Mutating an antibody Fv against a bacterial sorting domain

The site posed a problem of mixed chemistry: a binder had to cover exposed isoleucine, leucine and phenylalanine side chains while accommodating the acidic and basic residues around them. The target was the secretion system C-terminal sorting domain-containing protein of Bacteroidetes bacterium ADurb.Bin141, possibly just one domain of it. All structures and outcomes here were predicted by a model, and none was tested experimentally.

Target: MTVYPNPSTGKLNILFAKPIARGTIEIQSILGEKILKQNIYNRSEMVITPENISDGIYFVKVFDGNETLCRKLIIKH

Starting Fv: VH: EVQLVESGGGLVQPGGSLRLSCAASEITISGYAMRWVRQAPGKGLEWVSDITPSGYTRYADSVKGRFSISRDNSKNTMYLQMSDLRAEDTAVYYCARLNIEVLYGMDVWGQGTTVTVSS VL: DIQMTQSPASLSASVGDRVTISCQASQDMERVVNWYQHKPGRAPKLLIFDASRLHTGVPSRFSGSGSGTHFTLTISSLQPEDIATYYCLQSSYTGVTFGGGTKVEIK

Numbering is sequential along each chain. Binder residues are marked VH or VL, and unmarked residues belong to the target.

In the starting model, VH CDR2 lay against the L31–E33 loop, and VH CDR3 covered D55–I57, with VH Y104 also reaching I30 and L31. VL Y93 rested on Q28, F59 and K61, while VL E30 and VL D50 formed salt bridges with R71 and K72, respectively. Each round mutated the running best and was compared with it.

1. VH Y56->N + VH I100->V + VH E101->R had a negative predicted effect. VH Y56 had lain against G32 and E33, VH I100 had touched D55 and G56, and VH E101 had lacked a steady partner. Smaller side chains may have cost packing, but the mutant could not be placed reliably. The starting design remained the running best.

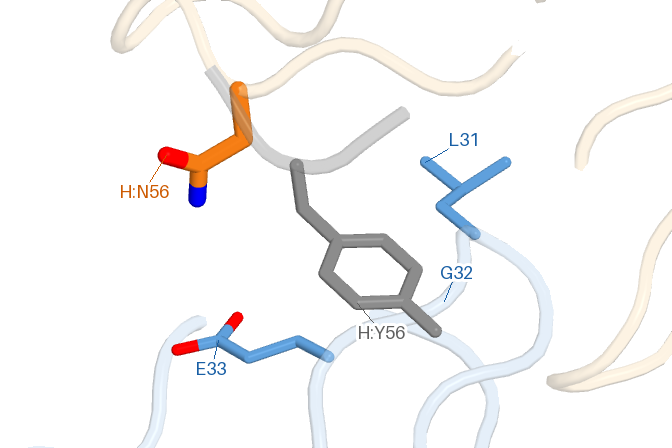
VH Y56->N near L31, G32 and E33, with the old side chain gray, the new one orange and target residues blue. In every panel, a dashed line is a polar contact in that particular model; the text goes by what most predictions agree on, which may be fewer bonds.

2. For VH R58->H + VH I100->Y, the predicted effect was strongly negative. The arginine had packed against L31 and hydrogen-bonded to its backbone, a reach histidine might lack, and tyrosine might have crowded D55 and G56. Without a dependable pose, both explanations stayed conjectural.

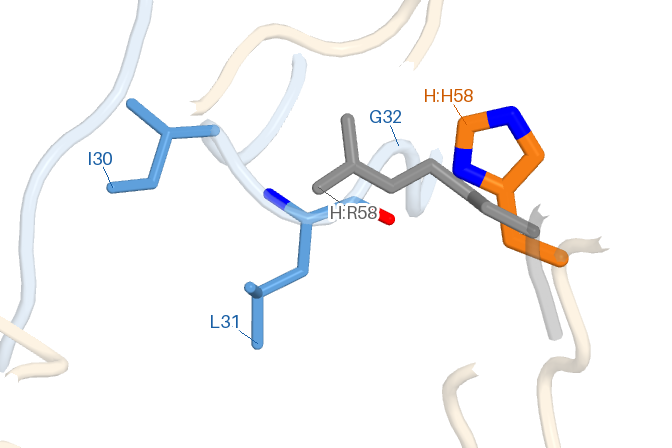
VH R58->H beside I30, L31 and G32.

3. VH Y56->F + VH Y104->G + VL R31->G came out negative in the prediction. Phenylalanine still covered G32 and E33 but lost the hydrogen bond to the G32 backbone. VH G104 only grazed I57, where tyrosine had spanned I30, L31, G56 and I57, making that missing ring the likeliest cause. VL position 31 stayed marginal, while VL E30 lost its hold on K72.

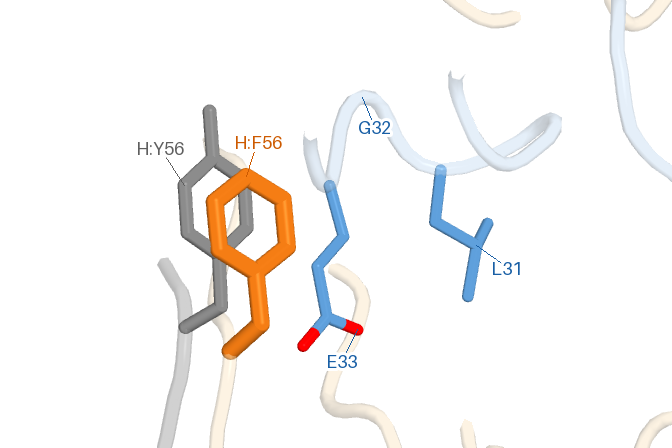
VH Y56->F beside L31, G32 and E33.

4. With VH D50->N + VL Y93->W, the predicted effect was positive, and both mutations entered the running best. Tryptophan in VL CDR3 kept the contacts with Q28, F59 and K61, though the backbone hydrogen bond to I30 disappeared, as did the salt bridge from VL E30 to R71. Its broader ring may have covered the strands better. Alternatively, removing a charge near the hydrophobic L31, which VH position 50 brushed before and after, may have helped.

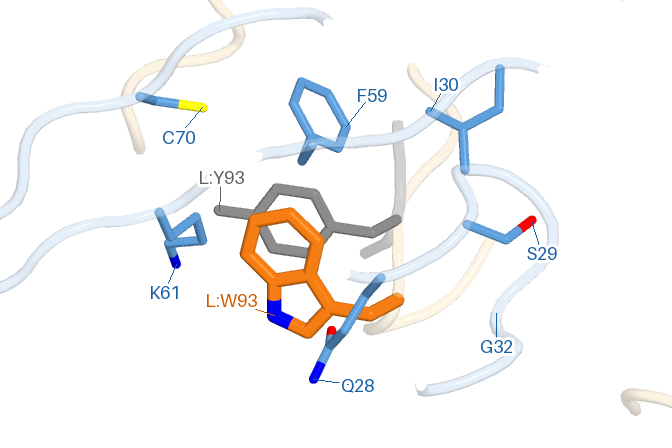
VL Y93->W among Q28, I30, F59, K61 and C70.

5. VH T52->A + VH Y56->F was roughly neutral in predicted effect and was not kept. Alanine gave up most of the contact with L31, and phenylalanine retained the packing on G32 and E33 without the hydrogen bond. A new hydrogen bond from VH S54 to E33 may have offset those losses.

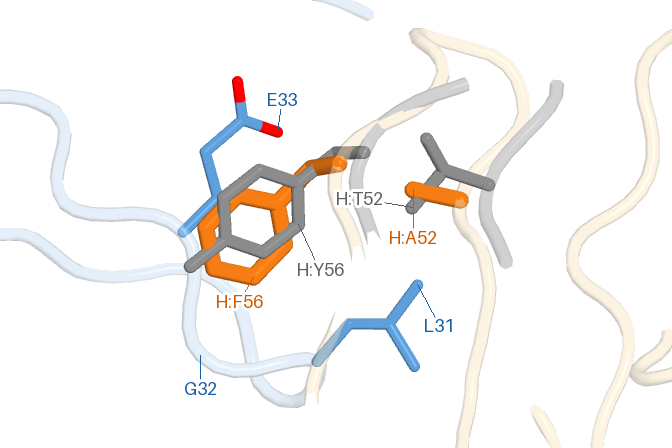
VH T52->A + VH Y56->F along L31, G32 and E33.

6. A large negative effect was predicted for VH Y104->K + VL D28->W. The tyrosine had bridged I30, L31, G56 and I57, whereas the aspartate had hardly met C70. No trustworthy pose emerged, but a charged lysine was plausibly a poor substitute on that nonpolar patch.

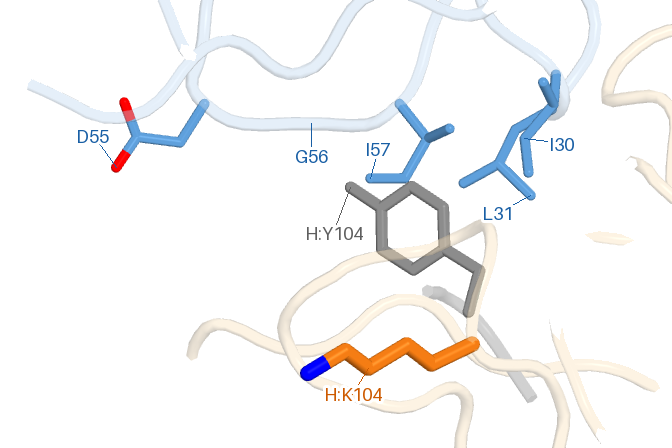
VH Y104->K, laid onto the earlier design's pose, with I30, L31, D55, G56 and I57.

7. VH A33->D + VL S92->D also had a strongly negative predicted effect. The alanine had sat at the edge of L31, and the serine had touched F59 and shared a backbone hydrogen bond with I30. Carboxylates are costly to strip of water beside hydrophobic residues, a possible explanation that the mutant's uncertain placement left open.

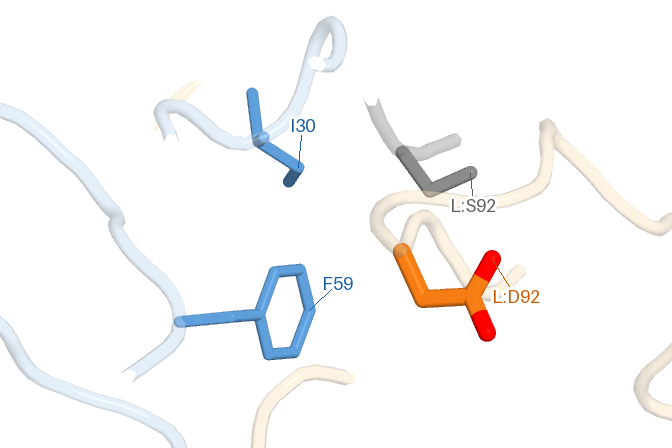
VL S92->D next to I30 and F59.

8. The prediction for VH Y56->F + VH R58->D + VL S91->M was positive, and all three were carried forward. Methionine replaced serine's hydrogen bond to the I30 backbone with packing against that residue, a reasonable job for a flexible nonpolar chain. VH F56 stayed on G32 and E33, while VH D58 gave up arginine's contact with G32 and only skimmed L31. VL W93 added contact with E26 and a backbone hydrogen bond to Q28. No single mutation could be credited.

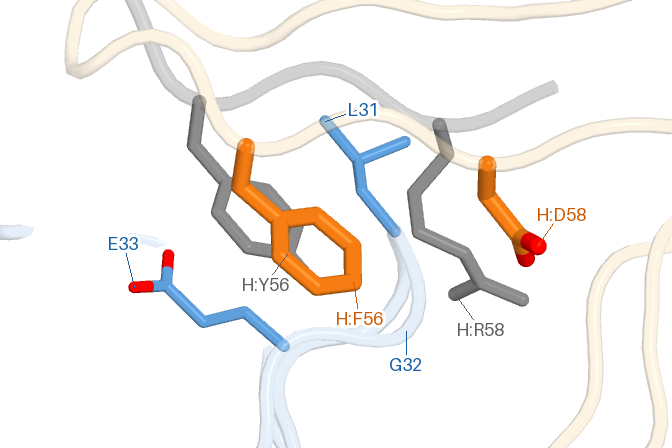
VH Y56->F + VH R58->D near L31, G32 and E33.

9. VH F56->R + VH L103->M turned the prediction sharply negative. Arginine kept the G32 and E33 contacts and restored the hydrogen bond to G32, and methionine reached K72 as well as I57. These local contacts did not explain the decline, although VH T52, VH I100 and VH Y104 lost packing on L31, D55 and G56, respectively.

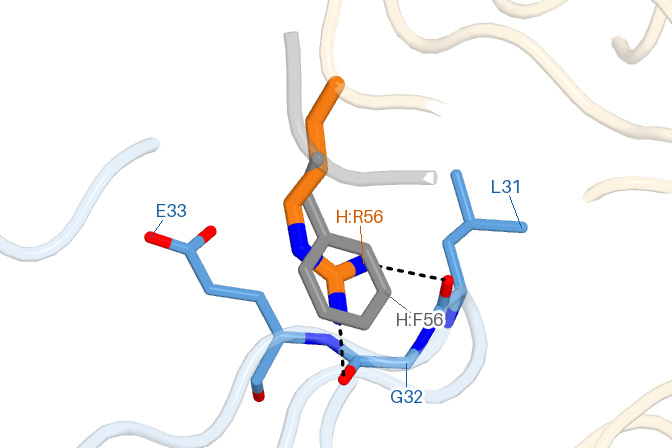
VH F56->R beside L31, G32 and E33.

10. The predicted effect of VH T52->Q + VL E30->D was strongly negative. Glutamine still lay against L31, and aspartate held R71 and K72 but no longer reached F59. VH I100 and VH Y104 both came away from G56, suggesting that altered side-chain lengths had shifted how VH CDR3 sat.

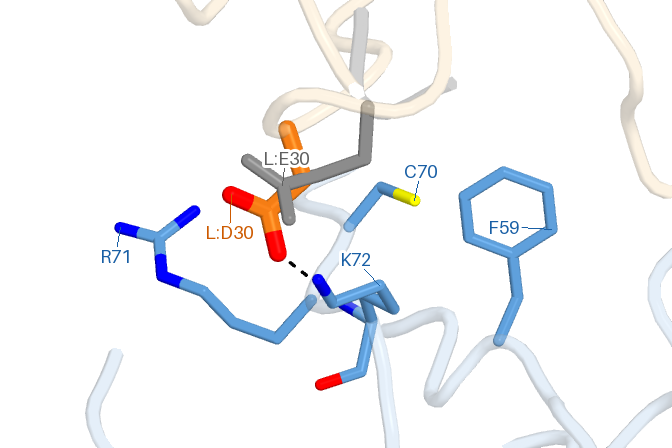
VL E30->D with F59, C70, R71 and K72.

11. VH I100->V + VL W93->F gave a negative predicted effect. Valine scarcely reached D55 and G56, which isoleucine had covered. Phenylalanine kept F59 and K61 and added C70, but lost tryptophan's packing on E26 and Q28. Both smaller side chains appeared to leave part of the site uncovered.

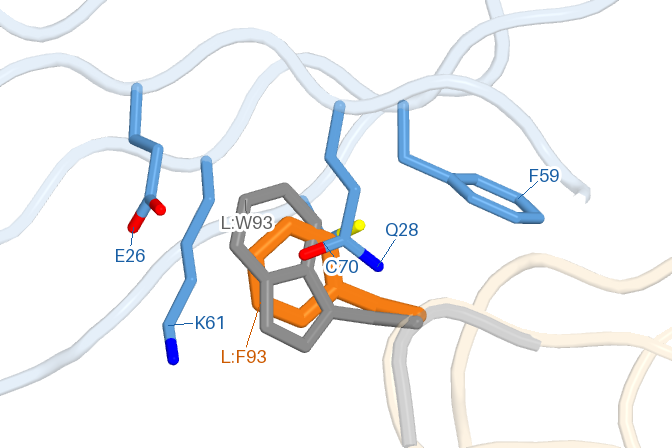
VL W93->F among E26, Q28, F59, K61 and C70.

12. For VH T52->A + VH L103->Y, the predicted effect was positive, and the pair joined the running best. Tyrosine extended leucine's contact with I57 to I74, and neighboring VH Y104 gained a hydrogen bond to the I57 backbone. Alanine again loosened from L31 as VH S54 bonded to E33. Since alanine had been part of a neutral pair in round 5, tyrosine seemed the likelier contributor, though it was not tested alone.

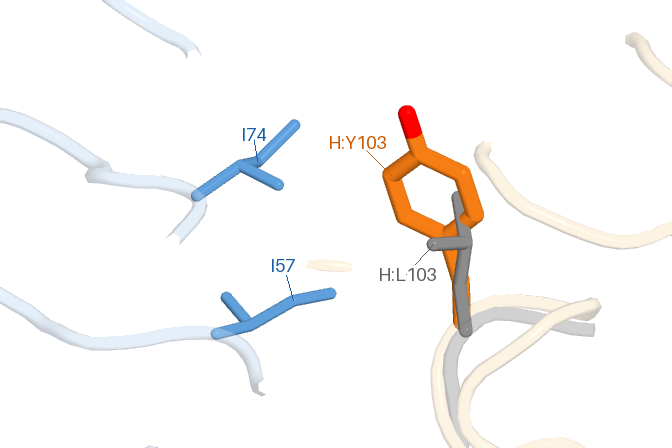
VH L103->Y beside I57 and I74.

13. VH S54->T + VH F56->I was predicted to have a large negative effect. Threonine lost serine's hydrogen bond to E33, and isoleucine touched E33 but no longer G32. Branched side chains may have fitted this loop poorly, since a glycine's exposed backbone suits a flat ring. The hydrogen bond from VH Y104 to I57 also vanished.

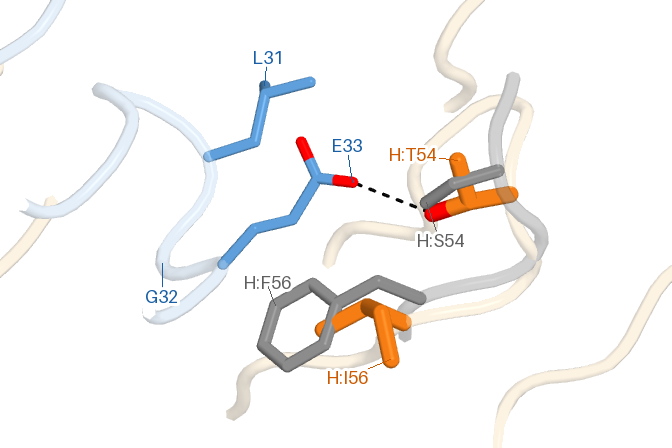
VH S54->T + VH F56->I along L31, G32 and E33.

14. With VH L98->I + VH I100->Q + VL E30->R, the predicted effect was strongly negative. VH position 98 remained at the fringe of L31, and glutamine kept G56 while adding a hydrogen bond to the D55 backbone. Arginine traded glutamate's K72 contacts for C70 and brought a positive charge close to R71, so repulsion was a plausible cause.

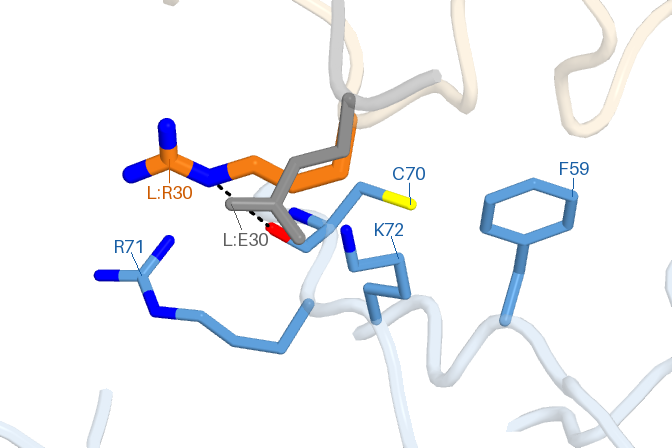
VL E30->R with F59, C70, R71 and K72.

15. A negative prediction followed VH L98->F + VH Y103->L + VL R31->V. Phenylalanine made fuller contact with L31, leucine still reached I57 and I74, and valine lost arginine's faint contacts with F59 and K72. Those changes explained little, but I57 lost both its hydrogen bond from VH Y104 and its packing with VL V32, which may have mattered more.

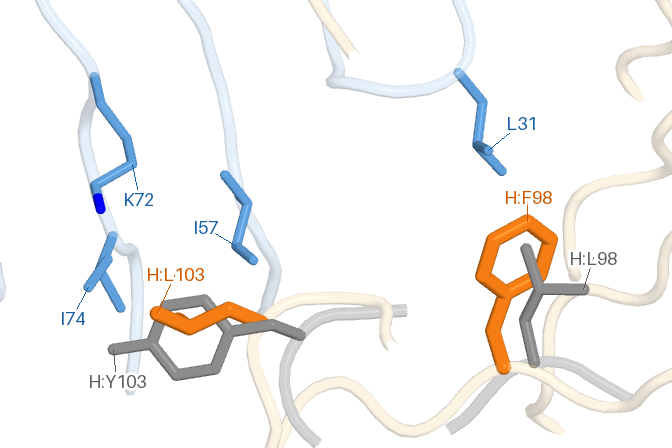
VH L98->F + VH Y103->L near L31, I57, K72 and I74.

16. VH D58->L + VL W93->R had a strongly negative predicted effect. Leucine, like aspartate, only brushed L31. Arginine lay on F59, K61 and C70, abandoning E26 and Q28 and placing its charge near that of K61. Lost ring packing and repulsion probably both contributed.

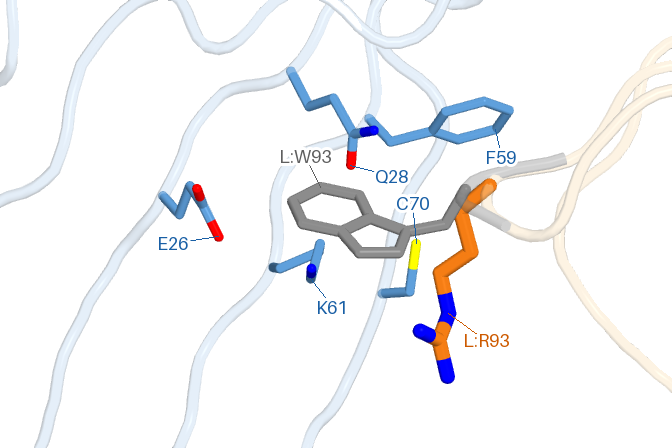
VL W93->R among E26, Q28, F59, K61 and C70.

The best design overall came from round 12 and carried VH D50->N + VH T52->A + VH Y56->F + VH R58->D + VH L103->Y + VL S91->M + VL Y93->W. Relative to the start, the combined predicted effect was strongly positive, and the interface was modelled with confidence.

Final Fv: VH: EVQLVESGGGLVQPGGSLRLSCAASEITISGYAMRWVRQAPGKGLEWVSNIAPSGFTDYADSVKGRFSISRDNSKNTMYLQMSDLRAEDTAVYYCARLNIEVYYGMDVWGQGTTVTVSS VL: DIQMTQSPASLSASVGDRVTISCQASQDMERVVNWYQHKPGRAPKLLIFDASRLHTGVPSRFSGSGSGTHFTLTISSLQPEDIATYYCLQMSWTGVTFGGGTKVEIK

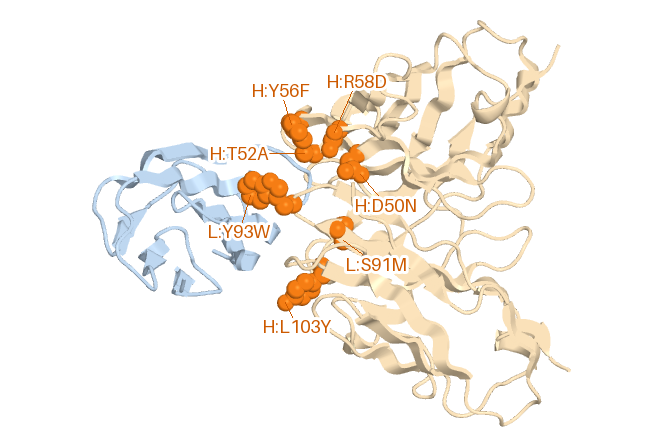
The whole final complex, with the target pale blue, the binder pale orange and side chains that differ from the start as orange spheres.

The predictions favored a binder that covered this target with aromatic rings: VH Y104 across I30, L31, G56 and I57, VH Y103 on I57 and I74, VL W93 over E26, Q28, F59 and K61, and phenylalanine or tyrosine at VH position 56 against G32 and E33. Nonpolar VH I100, VL V32 and VL M91 filled in around them. At the rim, the favored design used small polar residues, with VH N50 against L31 and VH S54 bonded to E33, and met the basic residues with acids: VL E30 by R71 and K72, VL D50 paired with K72, and VH E101 with K76.

The predictions disfavored designs that replaced those rings with smaller or nonaromatic side chains, put positive charge near K61 or R71, or introduced aspartate at VH position 33 and VL position 92. Replacing VH I100 or shortening VL E30 also accompanied negative predicted effects. Because every round combined mutations, these preferences for individual positions remained inferences.